# A nanobody against a DUF3572 protein, one change at a time

Let's begin with a proline. It sits where a short loop gives way to a helix, with an aspartate just before it and a leucine a turn beyond. Its ring has no backbone hydrogen to donate and offers a partner a small, rigid, nonpolar surface. It belongs to our target, a DUF3572 family protein from Lichenihabitans, of which we may be seeing only one domain.

Here is the target: MTKRPDMRPFATRSTAGPAALRLDAEALAATILTFLAADPDRLGDFLATSGITVDSIRDAAGQPGFATGILTFLASRDDLILELAAQERWRPEDLGTALVRLEGDRGWDGA

And here is the starting nanobody: DVQLQASGGGSVQAGGSLRLSCVASQNPDDFLFVGWYRQVPGSQRERVALIILDIINYAGSVEGRFTISRDNAKNSIYLQMNNLKPEDSAVYYCRAYDGSDYWGQGTQVTVSS

A model of the two together, with the target as the first chain:
């Protein structure tokens, strides 16, 4: 028997990922923001990490980098990724993949 | 000192409607977000509807049936609740946040089957 049983240990296909994968960066950021607002400590962590104040967030929200900042914050917080995915009934791995894809699609690679 | 005063709760049969009101002591636009939450005994408060940076978000269980709105001239935030179900029975609280967290006293909604 020369078959390697662990050759493809993770070969599952999509189950619930389409909803998270259909959101563009701004739609996903809006979902994340409302999730953060449910808990003042989470929202406070985002504001502190991003250097945004309550007084400045309306102006920041009008800037092109705002959605990316929200995505970057969530991408750094595995605990919040799990909770948001559970809330939205997304697979956590699909949310994580969407975060990396949308952050990377910001033209860093000269695309 | 921000004050929020919620009203409009009551008893209604399933399929009915109620409109909740929350009067704030200042213009709702002065808050980062305003919203409605609900709680049944023995559970945590859960989000029903939020307005944050003009983005409106609803819990999935109420989407299509409930509508949040505000009237800045009246310093008021509303929750129109249509097609009510027994599982919507709870104490409803309005909330505002400006860096500090403010909660109304709550108003009871009871939906009979």
């Amino acid at each position: 028997m020369t078959k390697r049983p662990d050759m493809r240990p993770f070969a599952t296909r999509s189950t619930a990922g389409p909803a998270a994968l259909r959101l563009d960066a701004e739609a996903l950021a809006a979902t994340i923001l409302t999730f953060l607002a449910a808990d003042p400590d989470r929202l406070g962590d985002f504001l502190a990490t991003s250097g945004i104040t309550v007084d400045s967030i309306r102006d920041a929200a009008g800037q092109p980098g705002f959605a990316t900042g929200i995505l970057t914050f969530l991408a750094s917080r595995d605990d919040l990724i799990l909770e948001l995915a559970a809330q939205e009934r997304w697979r956590p791995e699909d949310l994580g993949t969407a975060l990396v894809r949308l952050e990377g699609d910001r033209g860093w690679d000269g695309a | 000192d921000v004050q929020l005063q919620a009203s409009g709760g009551g008893s209604v049969q399933a399929g009915g409607s109620l409109r909740l009101s929350c009067v704030a002591s200042q213009n709702p636009d002065d808050f980062l977000f305003v919203g409605w939450y609900r709680q049944v005994p023995g559970s945590q408060r859960e989000r029903v509807a939020l307005i944050i940076l003009d983005i409106i978000n609803y819990a999935g269980s109420v989407e299509g049936r409930f509508t949040i709105s505000r009237d800045n001239a009246k310093n008021s935030i509303y929750l129109q609740m249509n097609n009510l179900k027994p599982e919507d029975s709870a104490v409803y609280y309005c909330r505002a946040y400006d860096g500090s967290d403010y909660w109304g006293q709550g108003t009871q909604v009871t939906v009979s089957s």

Every structure and effect we discuss comes from a prediction, and real binding may differ. Residues are numbered straight along each chain, with no antibody numbering scheme. Each mutant changes the nanobody and is compared with the incumbent, the best design so far. At the outset, the model cannot place the nanobody on the target with any certainty.

## Y97K

We start in CDR3, where Y97K is predicted to be deleterious. An aromatic ring gives way to a flexible, positively charged chain, but neither version docks reliably, so we have no contacts to explain the loss.

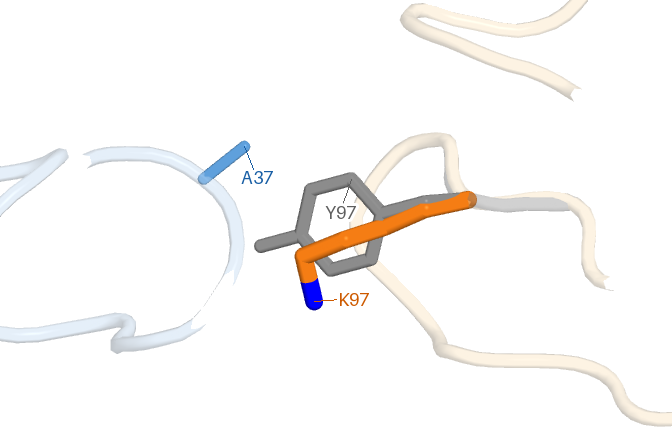
Y97K near target A37, with the old binder laid onto the new pose; in the close-ups the old side chain is gray, the new one orange and target residues blue. In every panel, a dashed line is a polar contact in that particular model; the text goes by what most predictions agree on, which may be fewer bonds.

## D29E

In CDR1, D29E is predicted to be neutral. It keeps the negative charge and adds a methylene, and the placement stays unresolved.

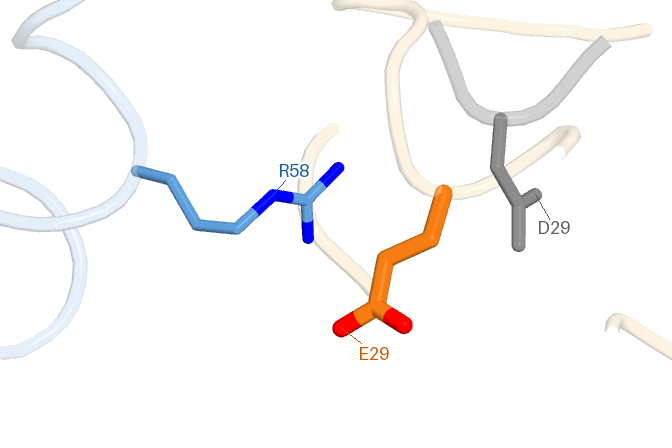
D29E, shown with target R58.

## F33R

With F33R, also in CDR1, the modelled interaction gets weaker. A large hydrophobic side chain becomes a large charged one, though without a settled complex we cannot say what that disturbs.

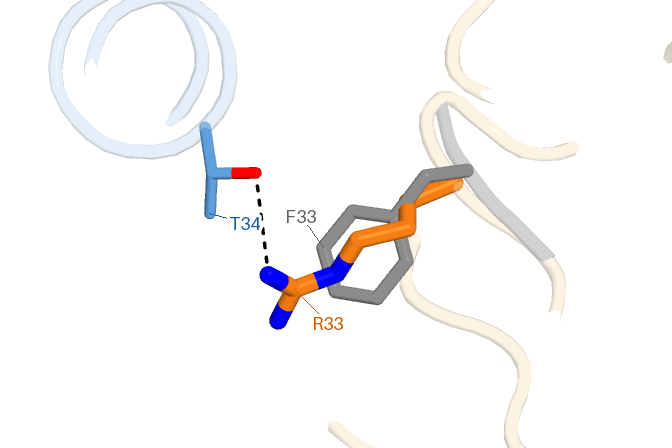
F33R near target T34, with the old binder laid onto the new pose.

## L32I

Next door, L32I is expected to leave affinity about where it is. Moving the branch point of a hydrophobic side chain does not resolve the docking, so we keep the starting sequence.

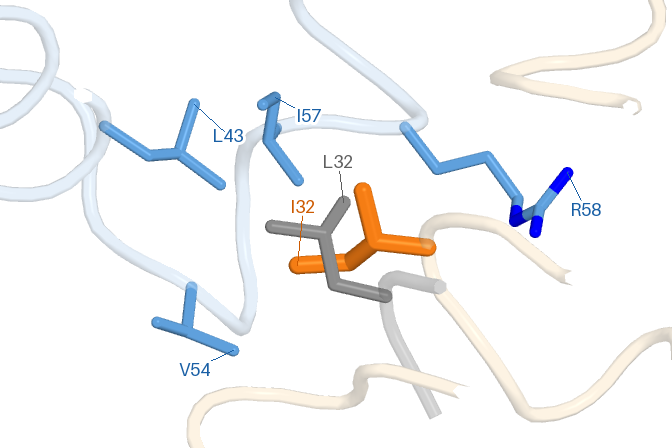
L32I with target L43, V54, I57 and R58.

## N57D

Now to CDR2, where the predicted effect of N57D is positive. For the first time the nanobody takes up a definite position, with D57 resting against target T34. Aspartate is about the size of asparagine, but its carboxylate is a stronger hydrogen-bond acceptor, which plausibly suits a threonine hydroxyl. This mutant becomes the incumbent.

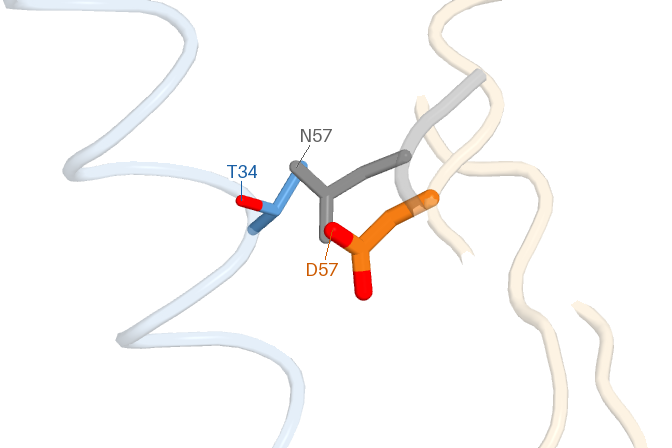
N57D beside target T34.

## F33V

Back in CDR1, F33V is expected to enhance affinity. The phenylalanine lies against target A37 and L43, whereas valine only grazes them.

Why would less contact help? Look at the neighbors. Nanobody I52 now meets target T34 and A37, and nanobody R95 gains a hydrogen bond to the backbone of target A37, although nanobody L53 loses target F66. Perhaps the ring holds the surfaces apart and a smaller group lets them settle. We carry V33 forward with D57.

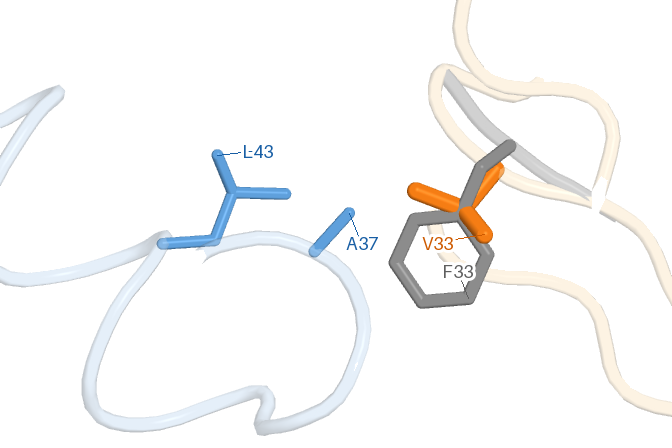
F33V with target A37 and L43.

## D101E

D101E, in CDR3, makes little difference to the modelled interaction. Both acids lie against target P40, the proline we began with. The position seems to have room for the extra methylene, but we gain nothing and keep D101.

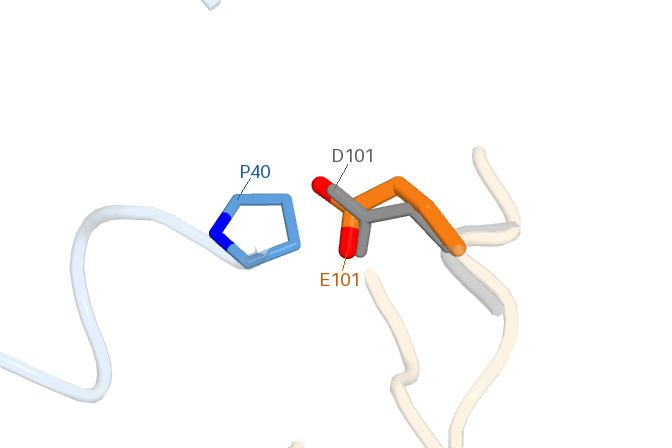
D101E at target P40, with the old binder laid onto the new pose.

## Y97K in the presence of V33 and D57

Here Y97K is predicted to be strongly deleterious. The incumbent's tyrosine covers target P40 and L43, and with lysine the model can no longer place the nanobody reliably. Aromatic rings stack well against proline, so we probably lose that fit while bringing a charge to a nonpolar patch.

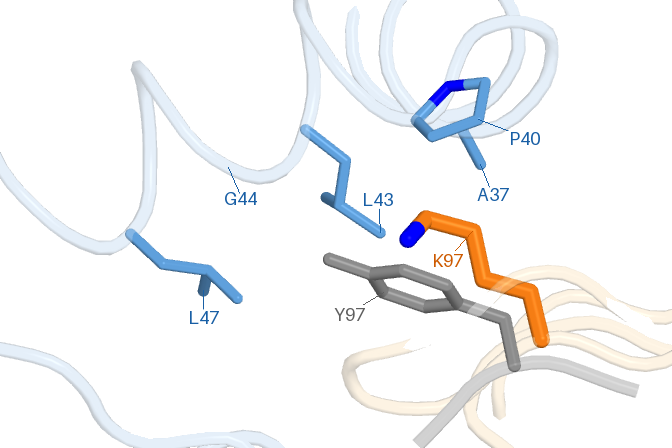
Y97K with target A37, P40, L43, G44 and L47.

## Y97W

A larger ring, Y97W, is expected to reduce affinity. Tryptophan retains target P40 and L43 and reaches on to G44 and L47, so the contacts alone do not explain the decline. Its bulk may fit less comfortably, and touching more of the target is no guarantee of improvement.

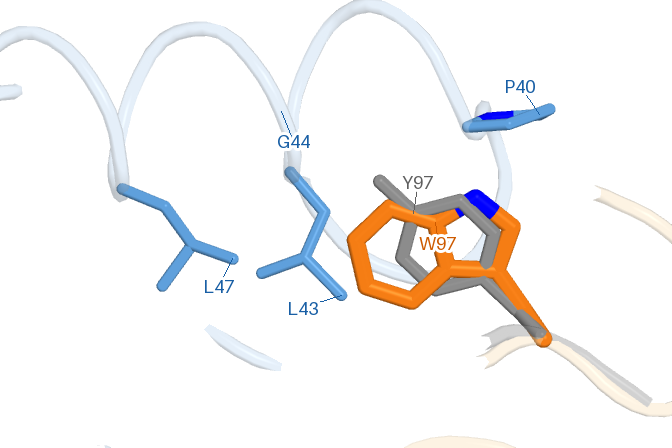
Y97W with target P40, L43, G44 and L47.

## L32G

Remove the side chain with L32G, and the modelled interaction gets much weaker. Leucine nestles against target L43 and I57, while glycine merely brushes target V54. A new salt bridge between nanobody D29 and target R58 does not make up the difference. The likely cost is lost hydrophobic burial, perhaps together with a floppier CDR1.

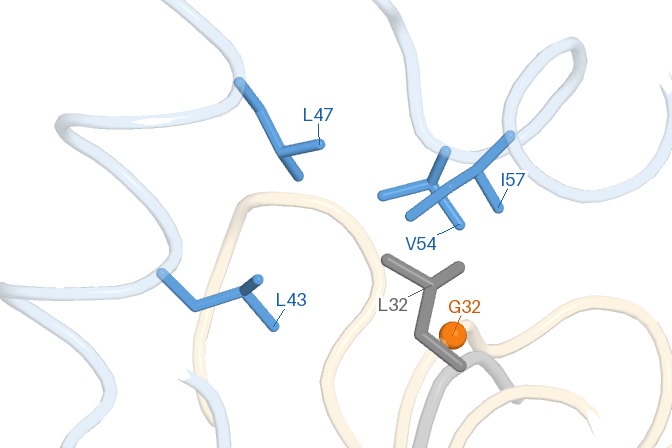
L32G with target L43, L47, V54 and I57.

## D101L

The predicted effect of D101L is strongly negative. You might expect leucine to suit target P40, and it does keep that contact. Elsewhere, nanobody V33 closes on target A37 and nanobody R95 gains a hydrogen bond to the backbone of target A38, while nanobody I55 leaves target A30. The interface shifts, which suggests that the acid does something beyond touching the proline.

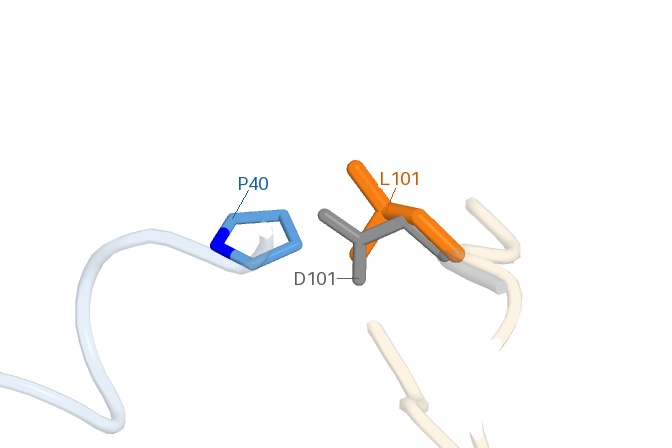
D101L at target P40, with the old binder laid onto the new pose.

## Y97H

With Y97H, the modelled interaction weakens. Histidine, smaller and more polar, holds on to target L43 but loses P40. Taking lysine, tryptophan and histidine together, we can infer that tyrosine has about the right size and character to span this pair.

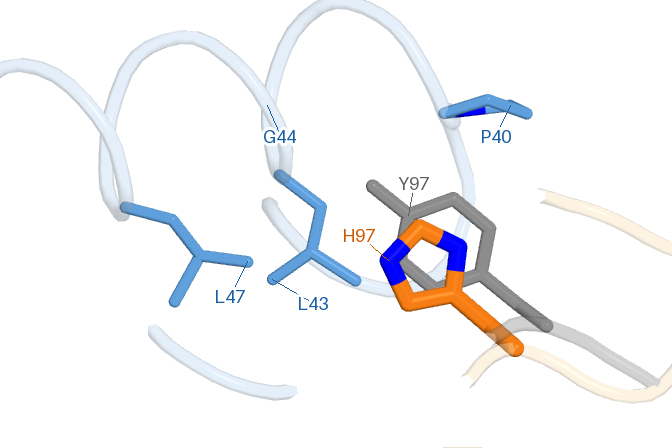
Y97H with target P40, L43, G44 and L47.

## V33T

V33T is expected to reduce affinity sharply. Valine lightly touches target A37 and L43, and threonine keeps only the light touch on A37. That is little contact to lose for so large an effect. The shapes are nearly identical, so a plausible culprit is the hydroxyl that replaces a methyl in nonpolar surroundings. Being smaller than phenylalanine is apparently not enough.

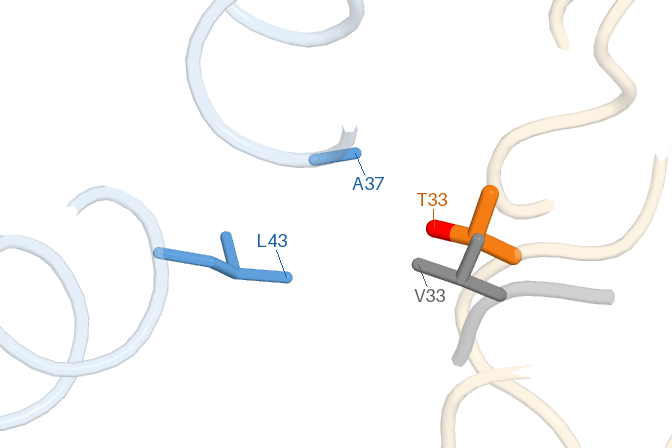
V33T with target A37 and L43.

## D101S

D101S is predicted to be highly deleterious. Serine is left at the fringe of target P40, and the salt bridge from nanobody D29 to target R58 appears again without rescuing the design.

Now compare the variants: glutamate is tolerated, while leucine and serine are not. The negative charge seems to matter, though the contacts show no charged target partner that would tell us why.

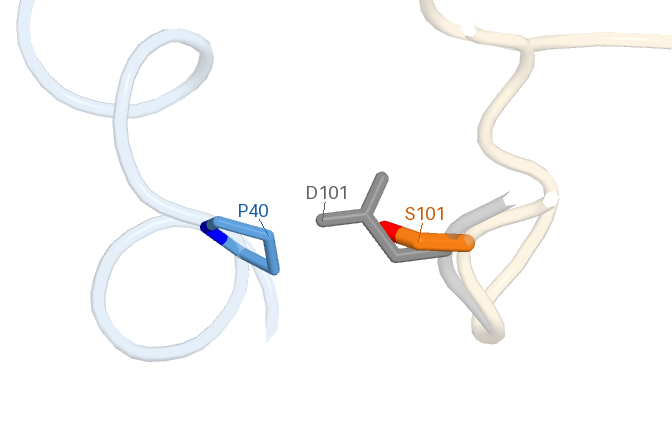
D101S beside target P40.

## I52V

In CDR2, I52V makes the modelled interaction much stronger. Both isoleucine and valine sit against target L33, T34 and A37, so the contacts leave the gain unexplained. Valine is one carbon shorter and may let the nanobody seat more comfortably on this helix. The new incumbent carries V33, V52 and D57.

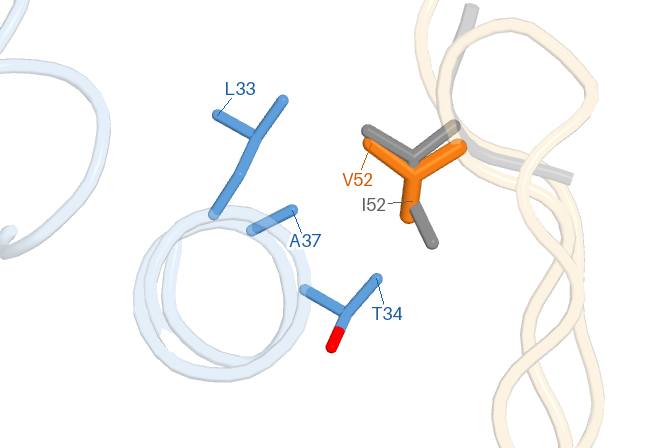
I52V with target L33, T34 and A37.

## F31L

For F31L, in CDR1, the predicted effect is negligible. A backbone hydrogen bond links F31 to target R58, and with leucine only a glancing contact remains. Neither that bond nor the aromatic ring appears decisive, and F31 stays.

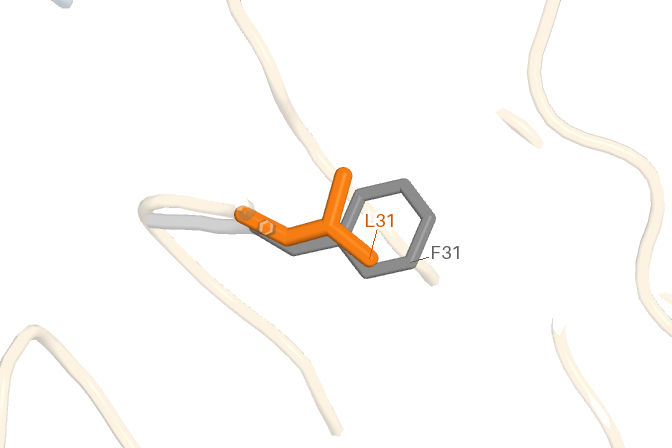
F31L, with no target residue close enough to be drawn.

## D57E

Lengthening the CDR2 acid with D57E is predicted to be deleterious. Aspartate both touches target T34 and hydrogen-bonds to it. Glutamate keeps the touch, loses the bond and brings its charge close to target E88. Poorer geometry and repulsion between like charges probably both contribute, so we keep D57.

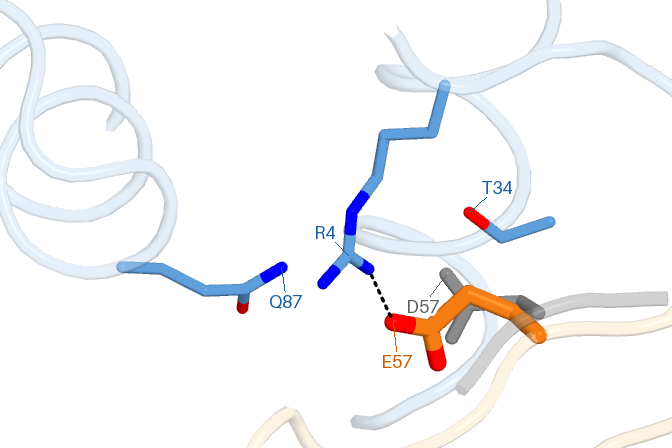
D57E with target R4, T34 and Q87.

## F33V, I52V and N57D together

The best design overall carries these three changes. Its predicted interaction is far stronger than that of the starting nanobody, and the model places it with confidence.

Here is its sequence: DVQLQASGGGSVQAGGSLRLSCVASQNPDDFLVVGWYRQVPGSQRERVALIVLDIIDYAGSVEGRFTISRDNAKNSIYLQMNNLKPEDSAVYYCRAYDGSDYWGQGTQVTVSS

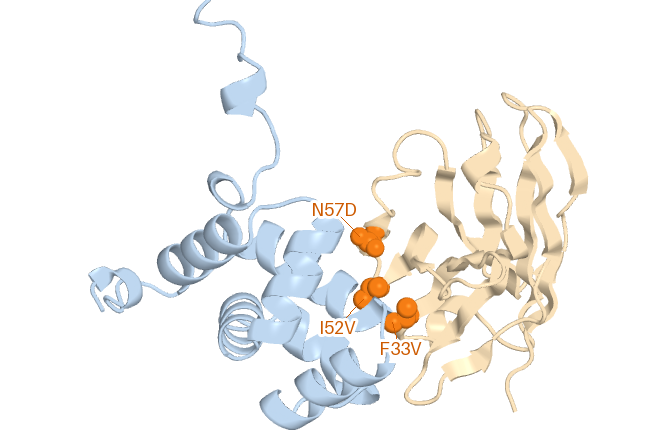
The whole final complex, with the target in pale blue, the binder in pale orange and the side chains that differ from the start as orange spheres.

## What this target wants

The predictions favor a close, largely hydrophobic fit along the target helix from A30 to A38. Nanobody V52 meets target L33, T34 and A37, flanked by nanobody I55 on target A30 and T34, and by nanobody L50 on target A38. Small nonpolar side chains do best at nanobody positions 52 and 33, even though V33 makes little direct contact.

Polar groups secure the same helix. A short acid at nanobody position 57 suits target T34, while nanobody R95 and framework Y37 hydrogen-bond to the backbone of target A37 and A38, respectively.

At target P40, the predictions favor tyrosine at nanobody position 97, reaching across to target L43, and an acid at 101. Nanobody position 32 appears to need a substantial hydrophobic side chain for target L43, V54 and I57. Nearby, nanobody L53 rests on target I57 and R58, and nanobody D29 and F31 make backbone hydrogen bonds with that arginine. Nanobody positions 37, 50, 53, 55 and 95 are never varied here, so their preferences remain open.

On the nanobody, the predictions argue against bulk or polarity at 33, glycine at 32, leucine or serine at 101, lysine, histidine or tryptophan at 97, and a longer acid at 57 that strays toward target E88.